# Nanobody swaps against a ribosomal protein eL8/eL30/eS12/Gadd45 domain-containing protein

The target is a ribosomal protein eL8/eL30/eS12/Gadd45 domain-containing protein.

Target sequence: MTKDKVLRLIGLAMKAGKVVSGEFSVEKCIKSGKAKLVIVAADASENTKKKFEDKCKFYNVPILIYSTKEDLGIALGKGLRSSMTLTEDGFKNAILKITEE

Starting nanobody, numbered sequentially: EVQLVESGGGLVQPGGSLRLSCAASGRTSSIGYMAWFRQAPGQEREFVAGIRIDFGGTLYADSVRGRFTNSRDNSKNTLYLQMNSLRAEDTAVYYCAAGLKVFVRGLRLPSSYDYWGQGTLVTVSS

This is the structural model for those sequences.
């Protein structure tokens, strides 16, 4: 139930043009300060999770391990996606509020 | 690096009160959430109460709701747990835990926390 709400918000953020997906593009957003919340699929490889956790820690960008590559891809209207980032604080804050529950 | 030091444990009669403190030091600006856990002998660590520093919101385990109050001193980086109406089943070692704000995690799981104190013993006995 909770991940349905998070995935719905991700889809809305994508339609609003506030999502970047793809490993390289997300890394660039993290380094440039445009990334507001990074989401990595729970079934991504351990290397992928560690890489993004280390980068997010270094650049002080919030990171959430959530959902699956398949479900993230569906929410974004794309194929499998291991990683994405929100680029706007409003959608970040809405998702973080749900994770408090 | 963050260090957590609990204090305030002790022996108390059923129905009594204790106040636990958890002083955080080091890179405290990196902390995003804190919690109390407890562990009775032979049991797993159990969530007691947690708080998100930047976003607010305090969660309590059902077993302590209405009896325990979690609060934080803004000026001292100190988390308090006021424990009232204590019962024998509250006997445990109480641990303070802190999680880095960069990792978005739920409050109830021990695996959500990056730093732990050494614990303070609370014994509720007649």
């Amino acid at each position: 139930m909770t991940k349905d709400k998070v995935l719905r918000l991700i889809g809305l953020a994508m339609k609003a043009g506030k999502v970047v997906s793809g490993e390289f593009s997300v890394e660039k957003c993290i380094k440039s300060g445009k990334a507001k919340l990074v989401i990595v699929a729970a079934d991504a490889s351990e290397n992928t999770k560690k890489k993004f956790e280390d980068k997010c820690k270094f650049y002080n960008v919030p990171i959430l391990i959530y959902s699956t590559k398949e479900d993230l891809g569906i929410a974004l209207g794309k194929g499998l996606r291991s990683s994405m980032t929100l680029t706007e604080d409003g959608f970040k804050n809405a998702i973080l509020k749900i994770t408090e529950e | 690096e963050v260090q957590l030091v609990e204090s305030g444990g002790g022996l108390v009669q059923p129905g009594g009160s204790l106040r636990l403190s958890c002083a955080a030091s080091g890179r405290t600006s990196s902390i995003g959430y804190m919690a109390w856990f407890r562990q009775a002998p032979g049991q797993e660590r159990e969530f007691v109460a947690g708080i998100r520093i930047d976003f607010g919101g305090t969660l309590y385990a059902d077993s302590v709701r209405g009896r325990f109050t979690n609060s934080r001193d803004n000026s001292k980086n100190t988390l308090y747990l006021q424990m009232n109406s204590l019962r024998a089943e509250d006997t445990a070692v109480y641990y303070c835990a802190a999680g880095l704000k960069v990792f978005v995690r739920g409050l109830r799981l021990p695996s959500s926390y990056d730093y732990w104190g050494q614990g303070t013993l609370v014994t509720v006995s007649s």

All structures and binding outcomes here come from computation, not experiment.

## Arg52Lys and Phe103Ile

The binder's CDR2 residue Arg52 lies against target Glu100, and its CDR3 residue Phe103 against target Glu53 and Ile63. Swapping both is predicted to diminish binding. The candidate has no reliable pose, so neither shorter side chain can be singled out.

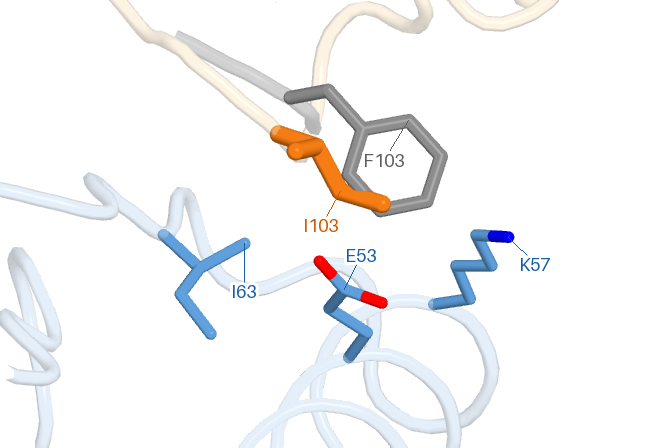
Phe103Ile beside target Glu53, Lys57 and Ile63, with the old side chain gray, the new one orange and the target blue. Here and below, any dashes link polar atoms that lie close in one sampled model; the text counts only contacts that most of the models share.

## Gly57Arg

Binder Gly57, in CDR2, has no lasting target contact. Arginine here is predicted to be beneficial, and this candidate becomes the parent. Arg57 makes no stable contact either, although binder Val102 gains target Pro62 and Phe103 gains target Lys57. The benefit may be indirect.

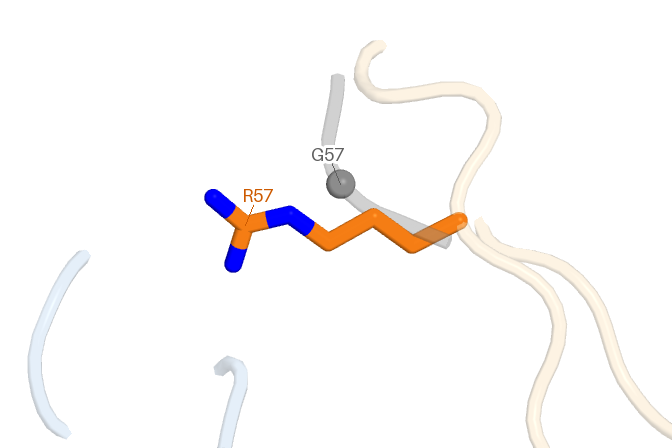
Gly57Arg, with no target residue near enough to draw.

## Asp54Glu and Leu107Val

Neither binder Asp54 (CDR2) nor Leu107 (CDR3) consistently touches the target. Together the swaps are predicted to boost binding, and both are carried forward. Glu54 grazes target Asn93 and Leu96, Val107 forms a backbone hydrogen bond with target Glu100, and binder Arg57 and Arg108 gain salt bridges to target Glu101. A better hold on this acidic end may explain the gain.

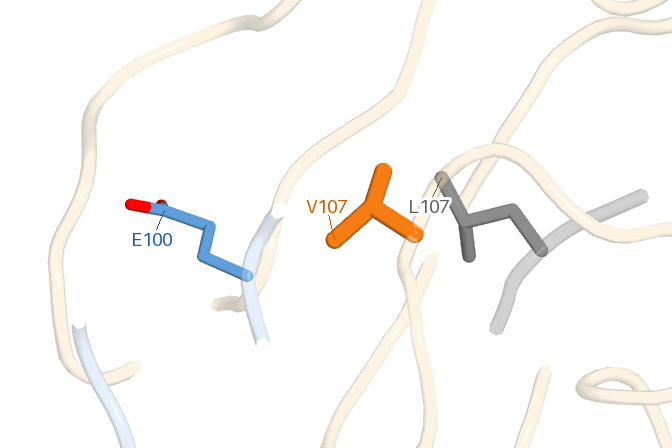
Leu107Val beside target Glu100.

## Val102Lys and Arg108His

Binder Val102 contacts target Cys56, Lys57 and Val61 and bonds to the Ile63 backbone, while binder Arg108 pairs with target Glu101. The candidate is predicted to be strongly deleterious, and no dependable pose emerges. Lysine may fit poorly beside target Lys57, and mostly uncharged histidine could forfeit the salt bridge.

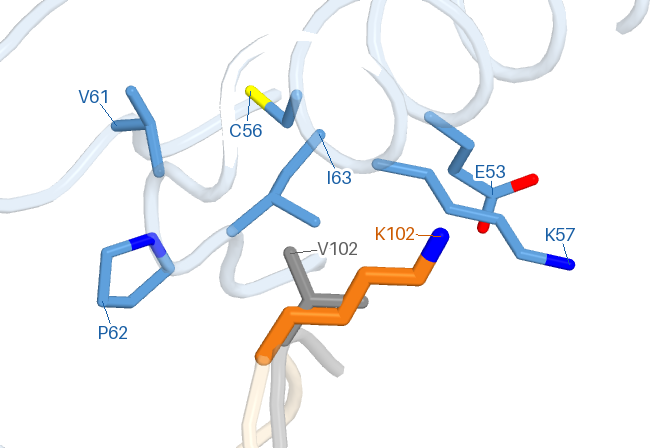
Val102Lys laid onto the parent's pose, with target residues including Cys56, Lys57, Val61 and Ile63.

## Leu59Met and Arg108Lys

In CDR2, binder Leu59 rests on target Glu100 and Glu101, the latter also Arg108's partner. These swaps are predicted to diminish binding sharply. Met59 retains only Glu100 and Lys108 merely brushes Glu101, so a loosened hold on Glu101 may outweigh binder Arg52's new salt bridge to Glu100.

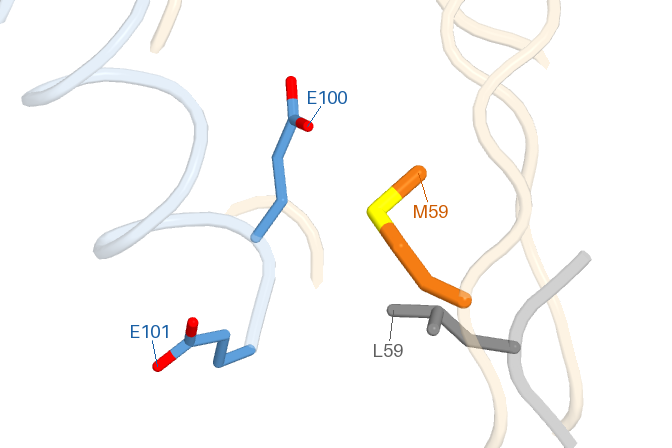
Leu59Met beside target Glu100 and Glu101.

## Leu100Tyr

Binder Leu100, in CDR3, only skims target Lys57. Tyrosine is predicted to be neutral, so the parent stays. The ring packs against that lysine, but the added contact apparently contributes little.

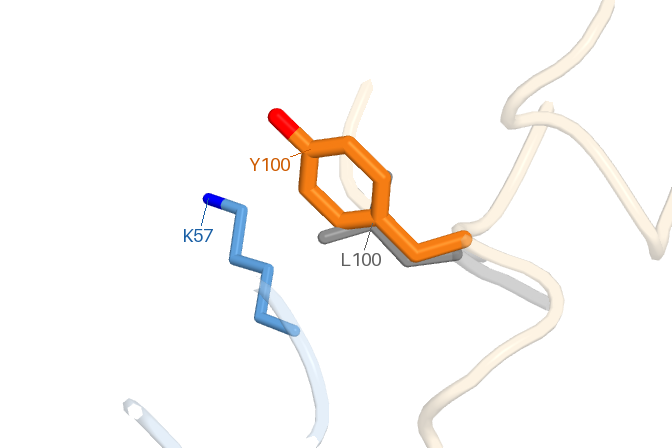
Leu100Tyr beside target Lys57.

## Leu59Ser

This swap alone replaces the binder leucine resting on target Glu100 and Glu101. It is predicted to be deleterious. Ser59 hydrogen-bonds to the Glu100 backbone, but the packing disappears, as does binder Arg57's salt bridge to Glu101. Serine is probably too short to cover this surface.

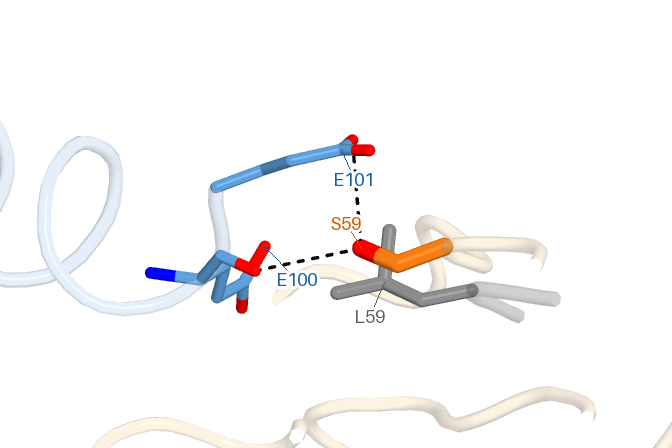
Leu59Ser beside target Glu100 and Glu101.

## Leu59Gln and Gly99Glu

Binder Leu59 again gives up its place on target Glu100 and Glu101, while binder Gly99 (CDR3) has no steady contact. The pair is predicted to boost binding greatly and enters the parent.

Gln59 both packs against and hydrogen-bonds to target Glu100, plausibly combining reach with polarity. Binder Arg52 gains a salt bridge to Glu100, Arg57 trades target Glu101 for Lys97, and Phe55 moves from target Leu96 and Lys97 to Asn93. Binder Glu99 stays out of steady contact but could act indirectly, so credit remains shared.

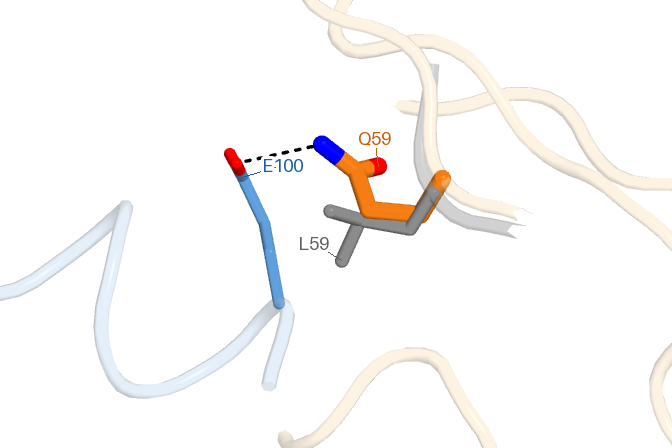
Leu59Gln beside target Glu100, with the old binder laid onto the new pose.

## Val104Leu

Binder Val104, in CDR3, makes a backbone hydrogen bond with target Ile63 and nestles against Ile63, Leu64 and Leu96. Leucine is predicted to be highly deleterious. It keeps the bond and the Ile63 packing but exchanges both target leucines for Pro62, and binder Val107 loses its backbone bond to target Thr99. This hydrophobic patch seems to select for shape as well as chemistry.

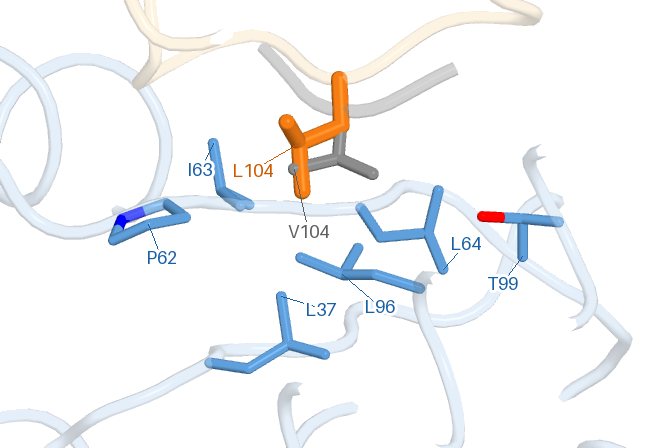
Val104Leu among target residues including Pro62, Ile63, Leu64 and Leu96.

## Phe103Lys and Arg105His

Binder Phe103 covers target Glu53, Lys57 and Ile63, whereas binder Arg105 hardly reaches target Thr99. A large drop in binding is predicted. His105 remains marginal, Lys103 finds no stable partner, and neighboring Val104 loses its hold on Ile63. Removing the ring likely unsettles the loop, though the swaps are not tested separately.

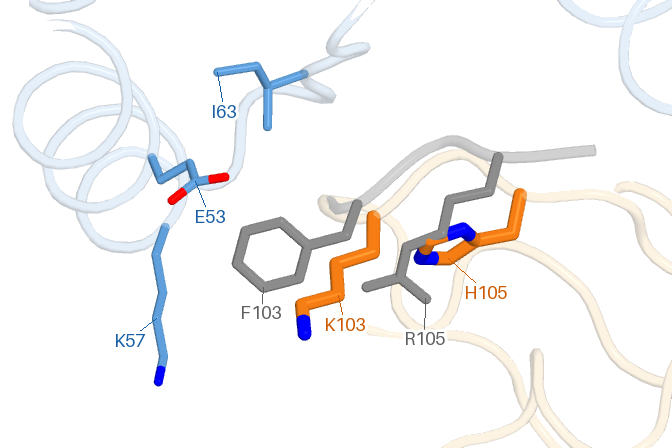
Phe103Lys and Arg105His, with target Glu53, Lys57 and Ile63.

## Val104Gly

This candidate removes the binder side chain seated against target Ile63, Leu64 and Leu96. The swap is predicted to diminish binding severely. The pose shifts, Gly104 only grazes target Leu64 and Ile65, and binder Val102 leaves target Cys56 and Lys57. Valine probably both fills the patch and steadies the backbone.

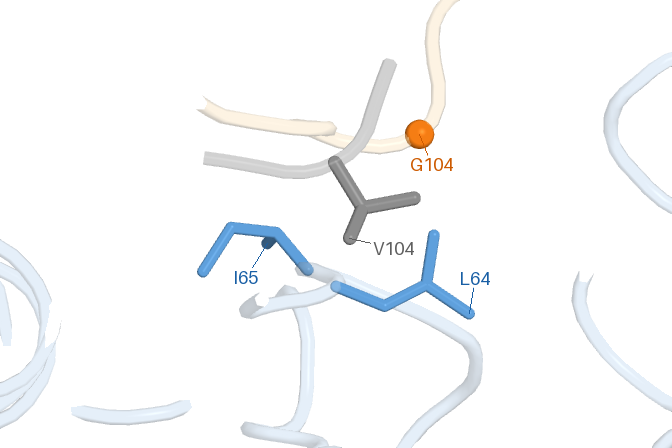
Val104Gly near target Leu64 and Ile65, with the old binder laid onto the new pose.

## Glu54Asp and Val107Leu

In the parent, binder Glu54 forms a salt bridge with target Lys92, and Val107 bonds to the target Thr99 backbone while touching Glu100. Restoring the starting residues is predicted to be very deleterious, leaving no trustworthy pose. Aspartate may fall short of the lysine, or leucine may disturb the backbone pairing.

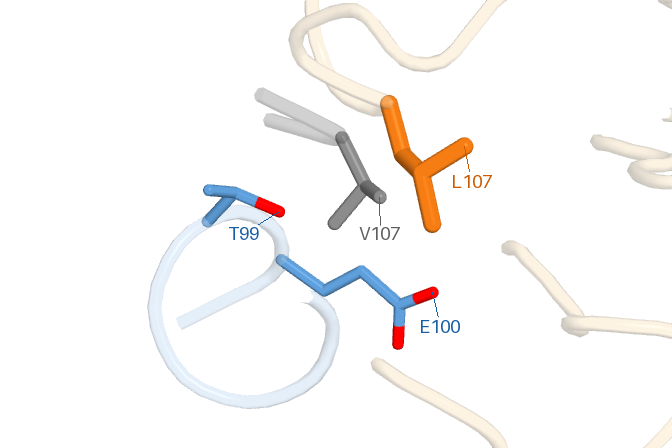
Val107Leu beside target Thr99 and Glu100.

## Glu54Gln and Lys101Arg

Binder Glu54 pairs with target Lys92, and binder Lys101 (CDR3) just brushes target Pro62. These swaps are predicted to diminish binding markedly, and the pose is uncertain. Glutamine keeps the length but lacks the charge, suggesting that the salt bridge matters, although the arginine could also be responsible.

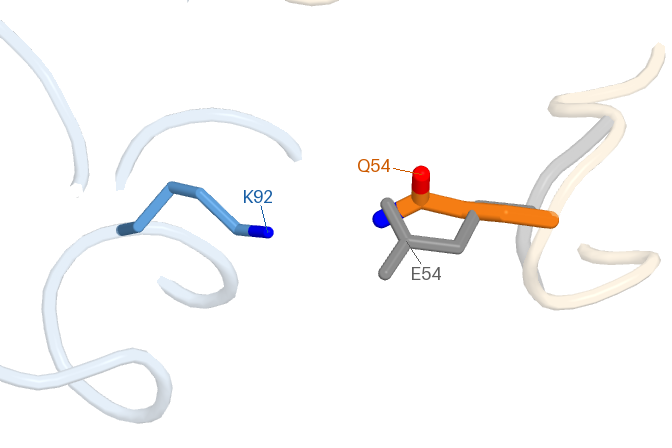
Glu54Gln laid onto the parent's pose, beside target Lys92.

## Phe55Glu and Val104Trp

Binder Phe55 leans on target Asn93, and Val104 on target Ile63, Leu64 and Leu96. The combination is predicted to be strongly deleterious. Trp104 keeps valine's contacts, adding target Glu100 and a backbone bond to Ile65. Yet Glu55 makes no lasting contact, and binder Glu54, Arg57 and Gln59 lose interactions with target Lys92, Lys97 and Glu100, respectively. Either the missing phenyl ring or tryptophan's bulk may dislodge CDR2.

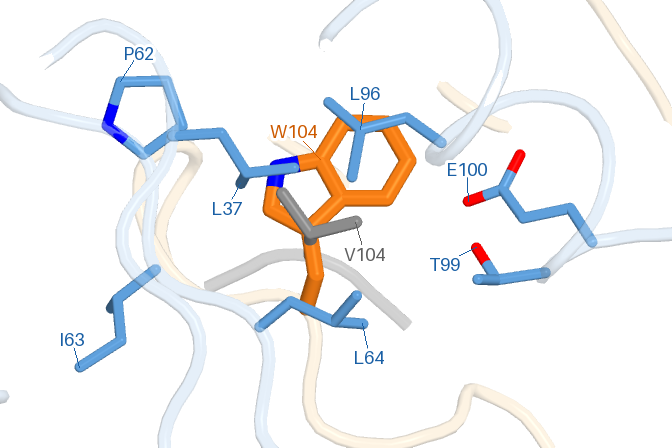
Val104Trp among target residues including Ile63, Leu64, Leu96 and Glu100.

## Arg57Lys and Val104Thr

Binder Arg57 now hydrogen-bonds to target Asn93, lies along Lys97 and pairs with Glu100, while Val104 occupies the target's hydrophobic patch. Predicted binding falls steeply, with no credible pose. Lysine may lack arginine's ability to span several partners, and threonine would bring a hydroxyl into nonpolar surroundings.

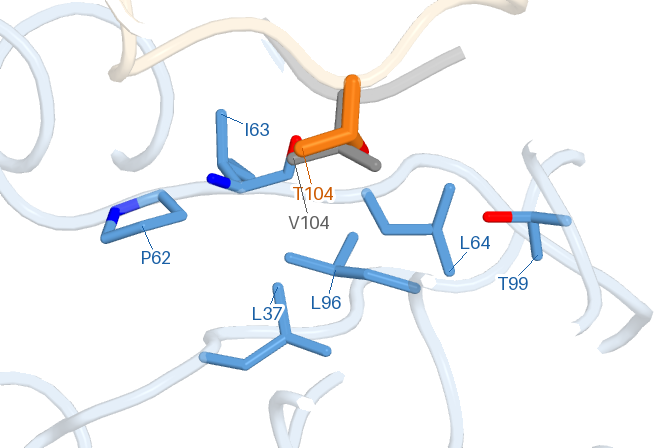
Val104Thr among target residues including Ile63, Leu64 and Leu96.

## Arg52Asn and Arg105His

Binder Arg52 packs and forms a salt bridge with target Glu100, while Arg105 only skims target Thr99. This candidate is predicted to be highly deleterious and cannot be placed reliably. Short, neutral asparagine cannot keep the salt bridge, but Arg105His also appears in an earlier losing pair and may contribute.

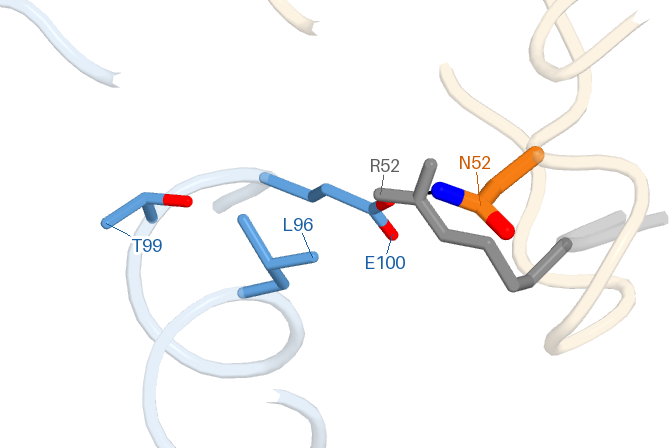
Arg52Asn near target Leu96, Thr99 and Glu100.

## Arg52Met and Phe55Leu

These swaps replace the binder arginine paired with target Glu100 and the ring resting on target Asn93. They are predicted to diminish binding greatly, again without a reliable pose. Methionine offers length without charge and leucine hydrophobicity without a ring, and either loss could matter.

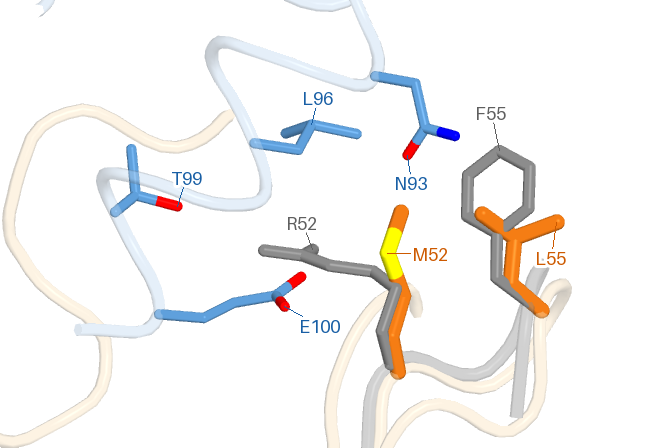
Arg52Met and Phe55Leu laid onto the parent's pose, with target Asn93, Leu96, Thr99 and Glu100.

## What the predictions favor

The best design carries Asp54Glu, Gly57Arg, Leu59Gln, Gly99Glu and Leu107Val. It is predicted to bind far better than the starting nanobody, with a confidently modelled interface.

Final sequence: EVQLVESGGGLVQPGGSLRLSCAASGRTSSIGYMAWFRQAPGQEREFVAGIRIEFGRTQYADSVRGRFTNSRDNSKNTLYLQMNSLRAEDTAVYYCAAELKVFVRGVRLPSSYDYWGQGTLVTVSS

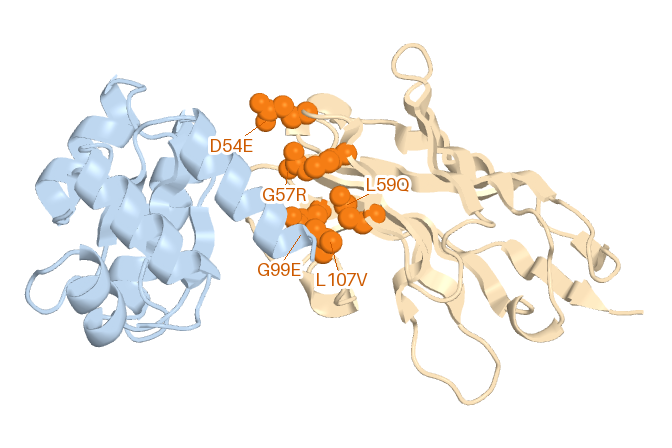
The final complex, with the target pale blue, the binder pale orange and side chains differing from the start as orange spheres.

The predictions favor a hydrophobic CDR3 segment whose backbone pairs with the target strand at Ile63. Binder Val102 and aromatic Phe103 cover the adjoining helix around target Lys57, while compact Val104 fits against target Ile63, Leu64 and Leu96. Position 104 has the clearest evidence, since both leucine and glycine fare much worse as single swaps.

The target's C-terminal helix favors long polar and charged partners. Binder Arg52, Arg57 and Gln59 converge on target Glu100, supported by Tyr33, Val107 and Arg108, with Val107 also bonding to the target Thr99 backbone. Binder Glu54 meets target Lys92, and the Phe55 ring rests on target Asn93. Most of these preferences come from paired swaps and are less certain.

The predictions argue against resizing binder position 104 or placing serine at 59. More tentatively, they disfavor charges at binder positions 55, 102 and 103, and shortening or neutralizing the binder's charged contacts. Extra contact alone, as with tyrosine at binder position 100, brings no predicted benefit.